Minibinder variants against Immunity protein 42

The binder covers a mostly helical surface of Immunity protein 42 from Flavobacteriales, where the target's C-terminal stretch lies beside an earlier helix and presents a mix of aromatic, polar and charged side chains. All structures and binding outcomes here are computational predictions, and none comes from an assay.

The target sequence, possibly one domain of the protein, is: MNSNFYKILEQSKANQSIIAIYNDAGGDNFWAGYILDFNEEYFTMQHISKYGHKDGILMEPFFKINRIDVDDYCKCLNYLKEHYHELDEEKKIQLTATSEENWMTQILNELDGEADYVSRIQLNNDSRFSGFIRNVTEDDFELKCIGSEGTDEGSLYFQIDDISSIRVNDLEARRRHLLYNYRRSIDFFNE

The starting binder sequence is: LKYLDRNFQDLTAEEIRQGILEAIAAYPDEKDLRKVLKAKFNQADDEKRETMNRNFAEEYFAKR

Here is the predicted structure of the unmutated complex.
């Protein structure tokens, strides 16, 4: 066995390292996880969900493999796999800004500068953004945007009147927060 | 210090965690902390560097 695919599968099996396998169905569909076993006919994978949980066993024909990624997504998923219990540990949040007038502004003010929670805002046009809320005024606010893989996407500024809803510290927000802190640690050592 | 004074390449993952905790406690100024830990990071291979990345994220950034 001298193909790169065989070498990658062997390494994933030996180290329980996350890889992403794209099959011949086309498109962007892939299975992420680590290899349990393989031969010339098929492979067996411990599938890992986007939240880092074991999510069943995948068995597919070897010949269906079109592409294998060993990339940033796989590295992030490996981190989540080792820290998934922190995702499941929801912190209690007490929001008291429920007065009759300017309630959205009051809730934003309670979230202003809060580093413990990632929020998701939804605009009146159904666009959604995730990040840390900062610099709230009576008319607008800043969102330090956090991408789906925990990347710092920079600051966006929104009118409060354009916001239809806010979710705070939901499971996806906690996933992004964990990855954000992981990237801060990587950046700390690379600078 | 027990672990921070050693080469992290020679340490287990748990010993590296303890060395990071020692550094966090000993160097409250983040610039000093970075200097000390980067020296350990640069001397380590990829496996030990990843151990440092994960432990520091957990022990420093997650614990604001």
């Amino acid at each position: 066995m001298n193909s790169n695919f065989y070498k990658i599968l062997e390494q994933s099996k030996a180290n329980q390292s996350i890889i992403a396998i794209y099959n011949d169905a086309g498109g962007d569909n892939f299975w992420a996880g680590y290899i349990l076993d393989f031969n010339e006919e098929y492979f067996t994978m411990q599938h890992i969900s986007k939240y880092g949980h074991k999510d069943g066993i995948l068995m597919e024909p070897f010949f269906k493999i079109n592409r294998i990624d060993v990339d940033d997504y796989c590295k992030c998923l490996n981190y989540l796999k080792e820290h998934y219990h922190e995702l499941d540990e929801e912190k209690k949040i007490q929001l008291t800004a429920t007065s009759e007038e300017n309630w959205m502004t009051q809730i934003l003010n309670e979230l202003d500068g809060e580093a413990d929670y990632v929020s998701r805002i939804q605009l009146n046009n159904d666009s959604r953004f995730s990040g840390f809320i900062r610099n709230v005024t009576e008319d607008d606010f800043e969102l330090k945007c956090i991408g789906s893989e925990g990347t710092d996407e920079g600051s966006l500024y929104f009118q409060i009147d354009d916001i239809s809803s806010i979710r705070v510290n939901d499971l996806e927000a906690r996933r992004r927060h964990l990855l954000y802190n992981y990237r801060r640690s990587i950046d700390f050592f690379n600078e | 210090l027990k672990y921070l004074d050693r080469n992290f390449q020679d340490l287990t993952a748990e010993e590296i965690r303890q060395g990071i905790l020692e550094a966090i406690a000993a160097y409250p100024d983040e610039k000093d902390l970075r200097k000390v830990l980067k020296a350990k990071f640069n001397q380590a291979d990829d496996e030990k560097r990843e151990t440092m990345n994960r432990n520091f994220a957990e022990e420093y950034f997650a614990k604001r």

The binder has 64 residues and meets the target through its second and third helices. Every residue numbered above 64 belongs to the target. Each variant makes one replacement in the incumbent, the best design so far, and is compared with it.

The first variant has histidine in place of Phe56, a third-helix residue that rests against the target's Phe188 and Phe189. Placed in the incumbent, it is predicted to shift binding unfavorably. The model finds no reliable placement for the binder. A smaller, more polar ring is probably a poor partner for these phenylalanines.

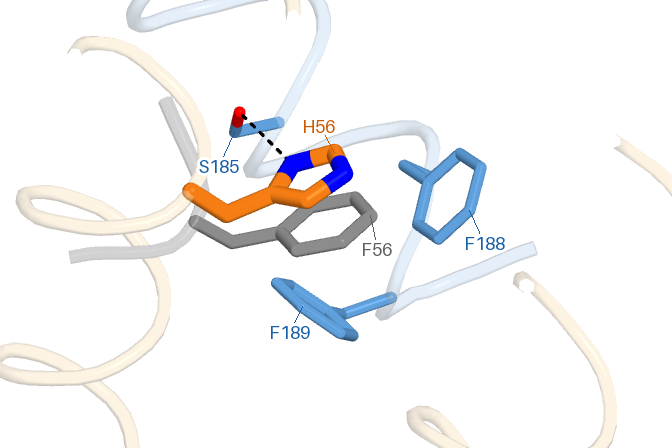
Histidine in place of Phe56 near target Ser185, Phe188 and Phe189, with the old side chain gray, the new one orange and target residues blue. In every panel, a dashed line is a polar contact in that particular model; some don't hold up in repeat predictions, and the text doesn't count them.

Next is leucine in place of Phe41, which lies in the second helix and contacts the target's Phe189. This likely makes a far looser binder than the incumbent, by prediction. Its position on the target becomes uncertain. Leucine is still hydrophobic, so the reach or flat face of the ring may be what matters.

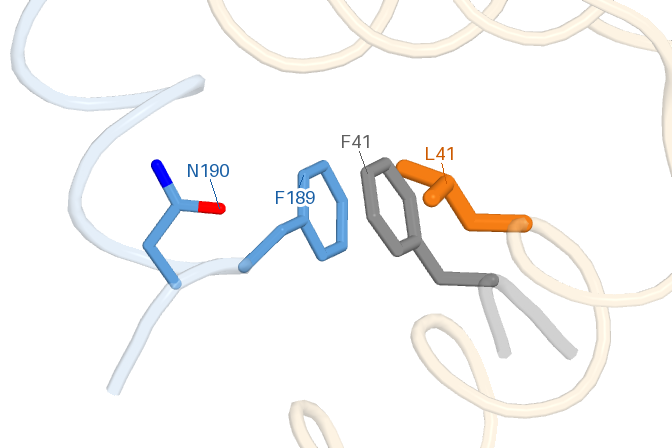
Leucine in place of Phe41, with target Phe189 and Asn190.

Glutamate in place of Lys38 changes a second-helix side chain that hydrogen-bonds to the backbone of the target's Glu191. The variant is predicted to be a worse binder than the incumbent. Glu38 only grazes Phe189 and Glu191, and the binder's Ala57 loses its backbone hydrogen bond to Ser185. A carboxylate cannot donate to a backbone carbonyl and may be repelled by the acidic end of the target.

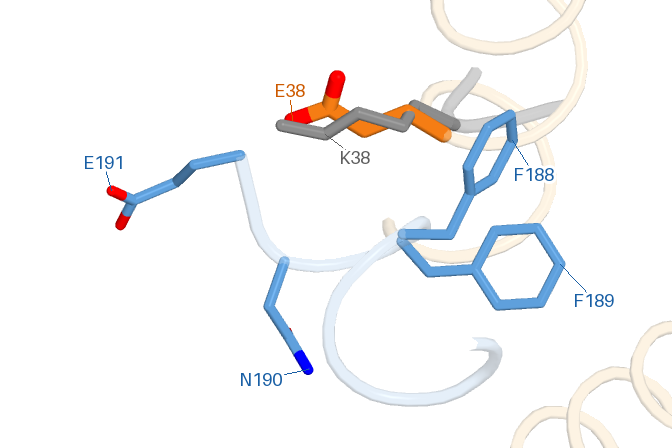
Glutamate in place of Lys38, with target Phe188, Phe189, Asn190 and Glu191.

Arginine in place of Asn53 alters a third-helix residue that sits against the target's Ile186 and hydrogen-bonds through its backbone to Ser185. The computed outcome is a complex of about unchanged stability. Arg53 keeps both interactions, while the binder's Leu37 gains contact with Phe188 and Ala57 loses its bond to Ser185. The site seems to have room for a longer polar side chain. Asn53 stays.

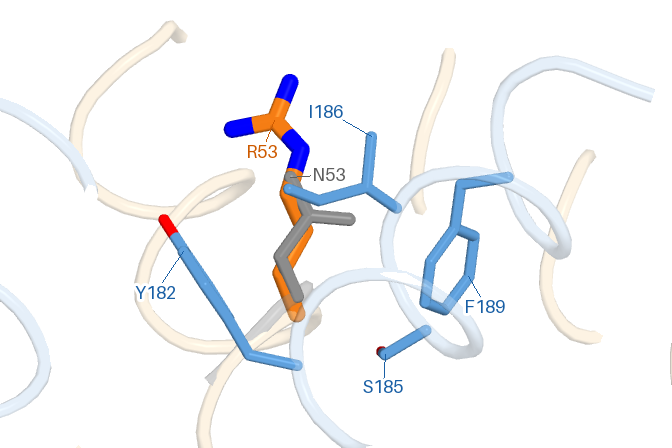
Arginine in place of Asn53, with target Tyr182, Ser185, Ile186 and Phe189.

Leucine in place of Asn53 revisits that position against Ile186. It shifts predicted binding very unfavorably, and no dependable arrangement of the complex emerges. Since asparagine and arginine both serve, the position may need a polar group despite its hydrophobic neighbor on the target.

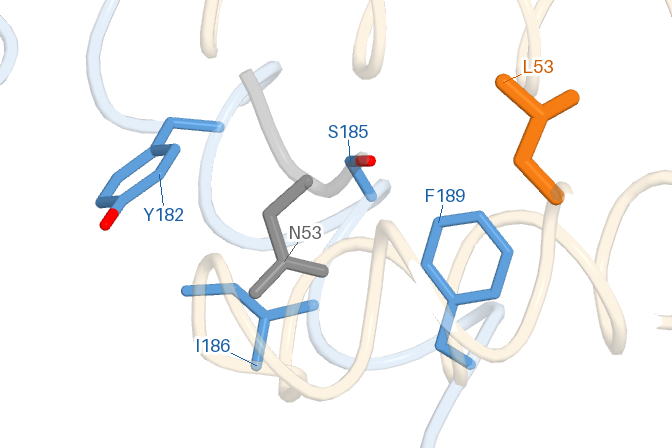
Leucine in place of Asn53, laid onto the earlier design's pose, with target Tyr182, Ser185, Ile186 and Phe189.

Tyrosine in place of Arg64 changes the binder's last residue, which lies outside the helices and makes no consistent target contact. The model expects this to make a looser binder than the incumbent. Tyr64 finds no lasting partner either, so the contacts leave the loss unexplained.

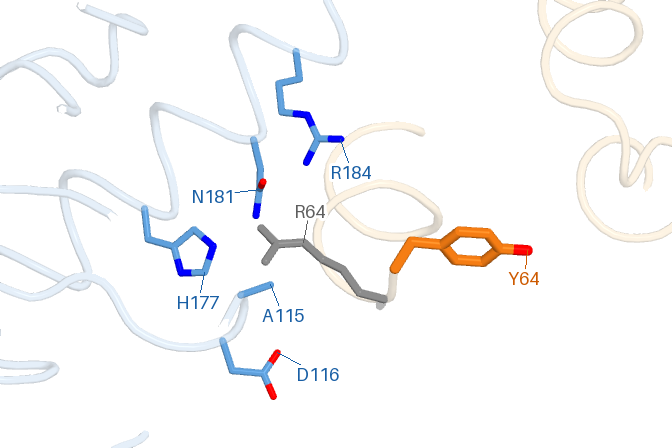
Tyrosine in place of Arg64, with target Ala115, Asp116, His177, Asn181 and Arg184.

Isoleucine in place of Leu37 reshapes a second-helix side chain that leans on the target's Phe189. This variant is computed to bind worse than the incumbent, and its docking is uncertain. The two side chains are isomers, which points to shape: branching next to the backbone may spoil the fit or strain the helix.

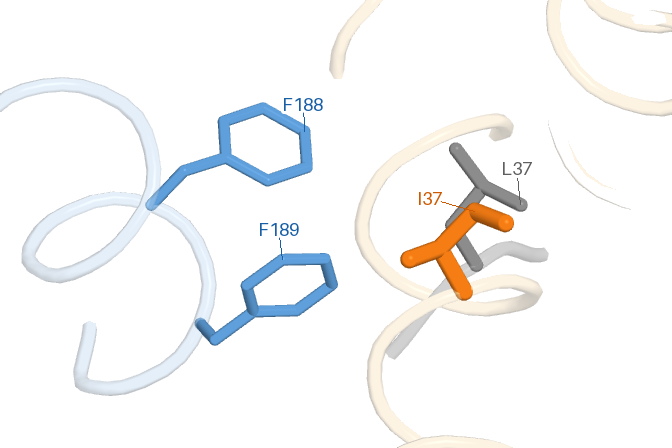
Isoleucine in place of Leu37, with target Phe188 and Phe189.

Leucine in place of Ala57 enlarges the third-helix residue whose backbone hydrogen-bonds to the target's Ser185. The predicted outcome is a strongly destabilized complex. The binder cannot be placed with confidence. The helices approach closely here, and a bulky side chain plausibly holds them apart.

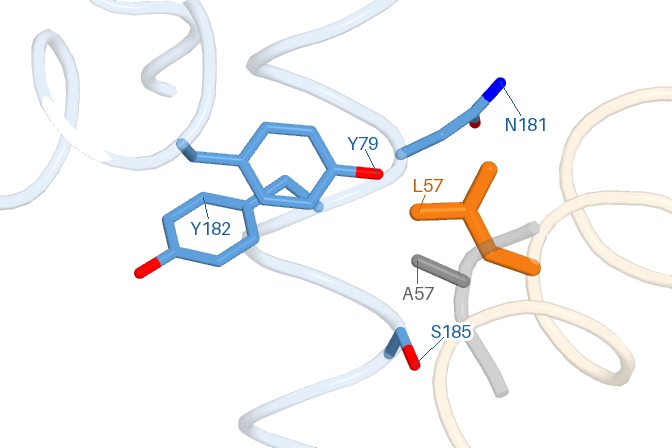
Leucine in place of Ala57, with target Tyr79, Asn181, Tyr182 and Ser185.

Glutamine in place of Arg54 changes a third-helix residue lying against the target's Tyr79 and His83. In the incumbent, it shifts predicted binding very favorably. Gln54 touches the same residues, so the contacts alone do not account for the gain. A shorter, neutral side chain may settle more easily against these rings. The variant becomes the incumbent.

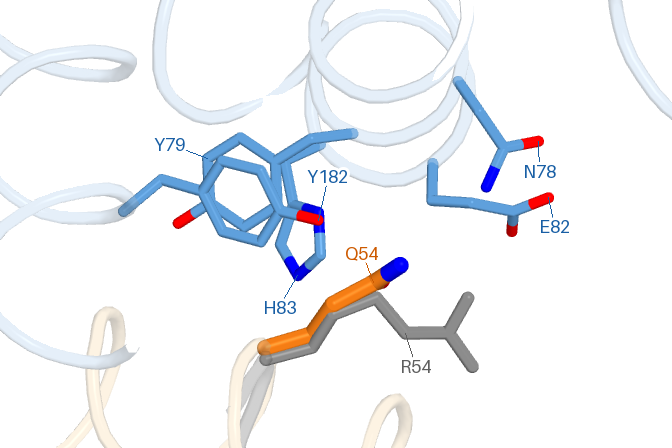
Glutamine in place of Arg54, with target Asn78, Tyr79, Glu82, His83 and Tyr182.

Tyrosine in place of Phe56 adds a hydroxyl to a ring that now contacts the target's Ser185, Phe188 and Phe189. By prediction, this likely makes a much looser binder than the incumbent. Tyr56 keeps those partners, while Phe188 gains contact with the binder's Leu37 and loses it with Glu30. Together with the histidine result, this suggests a snug site that resists polar atoms on the ring.

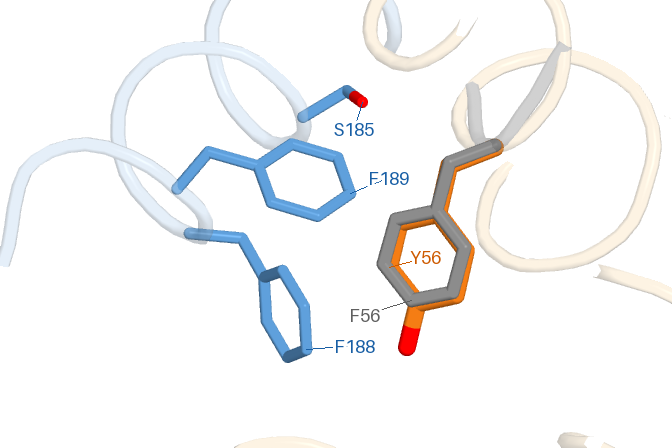
Tyrosine in place of Phe56, with target Ser185, Phe188 and Phe189.

Leucine in place of Glu58 changes a third-helix residue that touches the target's His83 and lies close to the like-charged Glu86. The variant is predicted to be a better binder than the incumbent. Leu58 nestles against both residues, and the binder's Gln54 gains a hydrogen bond to His83. Removing charge repulsion while supplying nonpolar surface is the likely reason. This variant, carrying Gln54 and Leu58, becomes the incumbent.

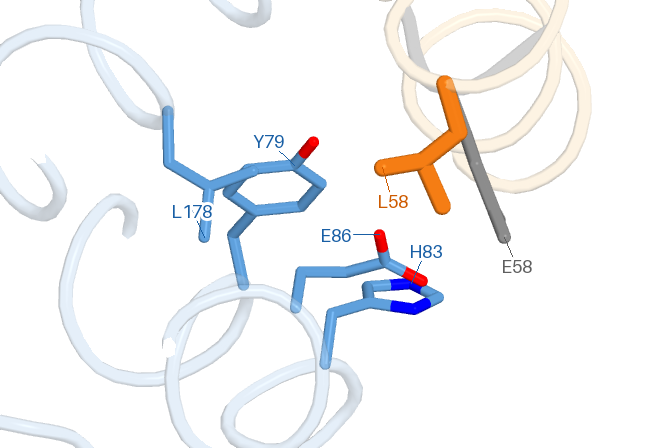
Leucine in place of Glu58, with target Tyr79, His83, Glu86 and Leu178.

Threonine in place of Glu50 shortens a third-helix side chain that lies against the target's Tyr182 and hydrogen-bonds to it. The modelled outcome is a destabilized complex. Thr50 hardly reaches the tyrosine, and although the binder's Gln54 gains contact with that ring, Ala57 loses its bond to Ser185. Threonine is probably too short to take over glutamate's hydrogen bond.

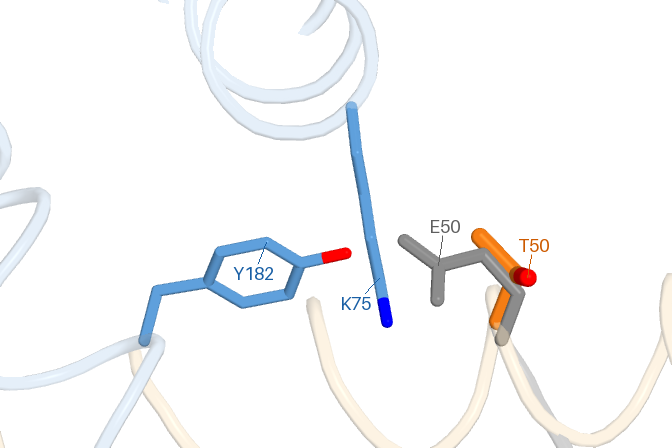
Threonine in place of Glu50, with target Lys75 and Tyr182.

Threonine in place of Glu30 alters a second-helix residue resting on the target's Phe188. It leaves predicted binding about where it was. Thr30 only brushes the ring, so close contact at this position appears dispensable. Glu30 stays.

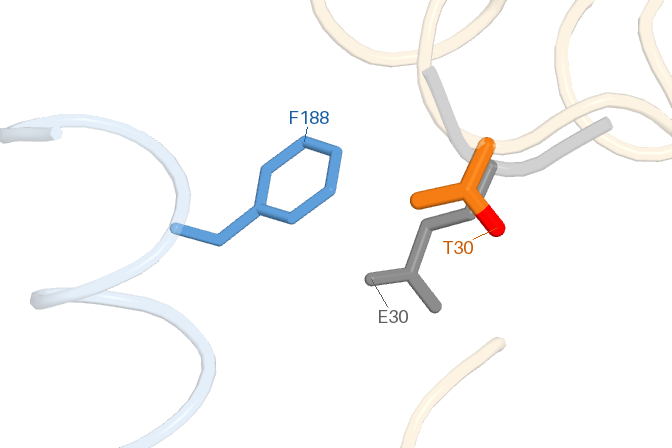
Threonine in place of Glu30, with target Phe188.

Leucine in place of Phe61 changes a third-helix residue that spans the target's Asn181, Arg184, Ser185 and Phe188. This is expected to make a looser binder than the incumbent. Leu61 gains a hydrogen bond from its backbone to Arg184 but no longer reaches Phe188, and the binder's Ala57 loses its bond to Ser185. The broad phenyl ring probably covers this patch better.

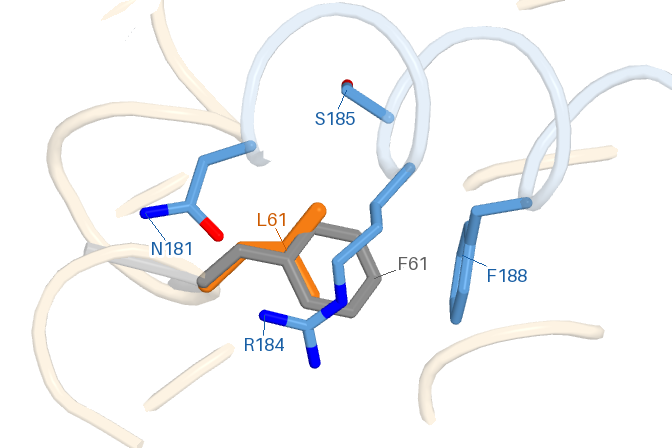
Leucine in place of Phe61, with target Asn181, Arg184, Ser185 and Phe188.

Histidine in place of Phe61 puts a different ring on the same patch. The variant is computed to be a far worse binder than the incumbent. His61 stays against Asn181, Arg184 and Ser185 but, like leucine, misses Phe188. Its larger penalty suggests that hydrophobicity matters here as well as reach.

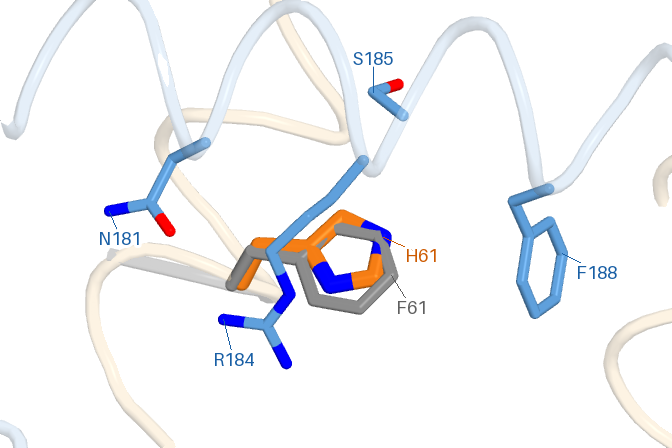
Histidine in place of Phe61, with target Asn181, Arg184, Ser185 and Phe188.

Valine in place of Ala62 enlarges a third-helix residue that just skims the target's Asn181. The predicted outcome is an essentially unchanged complex. Val62 contacts Leu178 and Asn181, and the binder's Lys63 forms a salt bridge with Glu86. These additions at the rim may be too exposed to count for much. Ala62 stays.

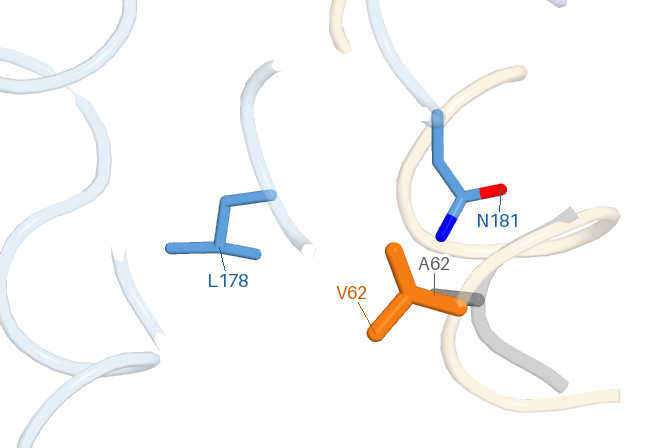
Valine in place of Ala62, with target Leu178 and Asn181.

Methionine in place of Arg64 returns to the binder's tail, which in this incumbent faintly touches the target's Ala115. The replacement is predicted to leave binding roughly where it was. Met64 makes only glancing contact with Asp116 and Arg184, consistent with a position that adds little directly to the interface. Arg64 stays.

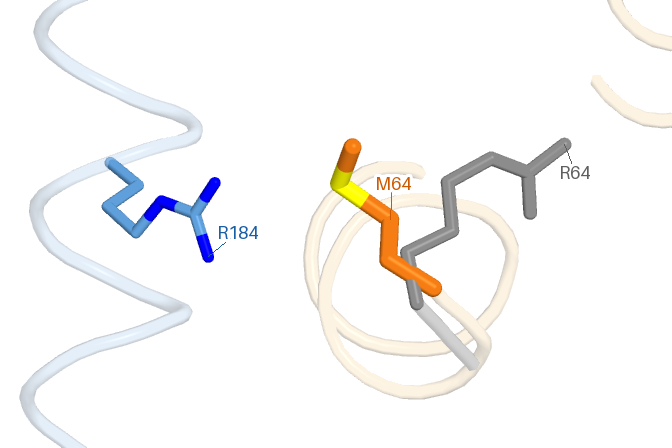
Methionine in place of Arg64, with target Arg184.

Asparagine in place of Glu30 again changes the second-helix residue against the target's Phe188. The prediction is a far looser binder than the incumbent, with no trustworthy placement on the target. Threonine gives up most of that contact without penalty, so losing it is not a sufficient explanation. Asparagine may disturb the binder's own helix, though the cause remains unclear.

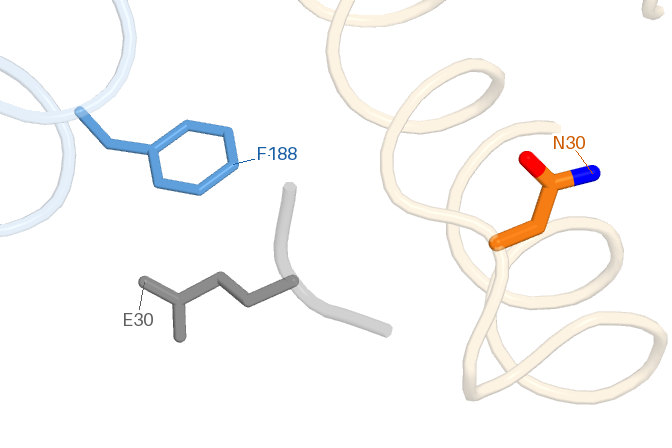
Asparagine in place of Glu30, laid onto the earlier design's pose, with target Phe188.

The best design overall carries glutamine in place of Arg54 and leucine in place of Glu58. It is predicted to bind far better than the starting design, with a confidently modelled interface.

Its sequence is: LKYLDRNFQDLTAEEIRQGILEAIAAYPDEKDLRKVLKAKFNQADDEKRETMNQNFALEYFAKR

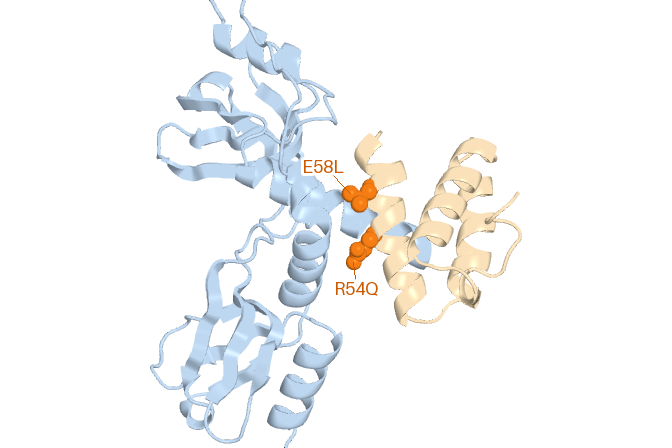
The final complex, with the target pale blue, the binder pale orange and the side chains that differ from the start as orange spheres.

The predictions favor a binder that surrounds the target's Phe188 and Phe189 with closely fitted hydrophobic side chains: leucine at 37 and phenylalanine at 41, 56 and 61. Smaller, differently branched or more polar substitutes are disfavored wherever tried. Against the target's Ser185 and Ile186, they favor a small residue at binder position 57 and a polar one at 53, with leucine best avoided at both.

Around that core, the predictions favor lysine over an acid at 38, facing the target's Glu191, and a glutamate at 50 long enough to hydrogen-bond to Tyr182. Toward Tyr79, His83 and Glu86 they favor uncharged side chains, glutamine at 54 and leucine at 58. Binder positions 30, 62 and 64 accept some change without predicted gain, although asparagine at 30 and tyrosine at 64 are best avoided.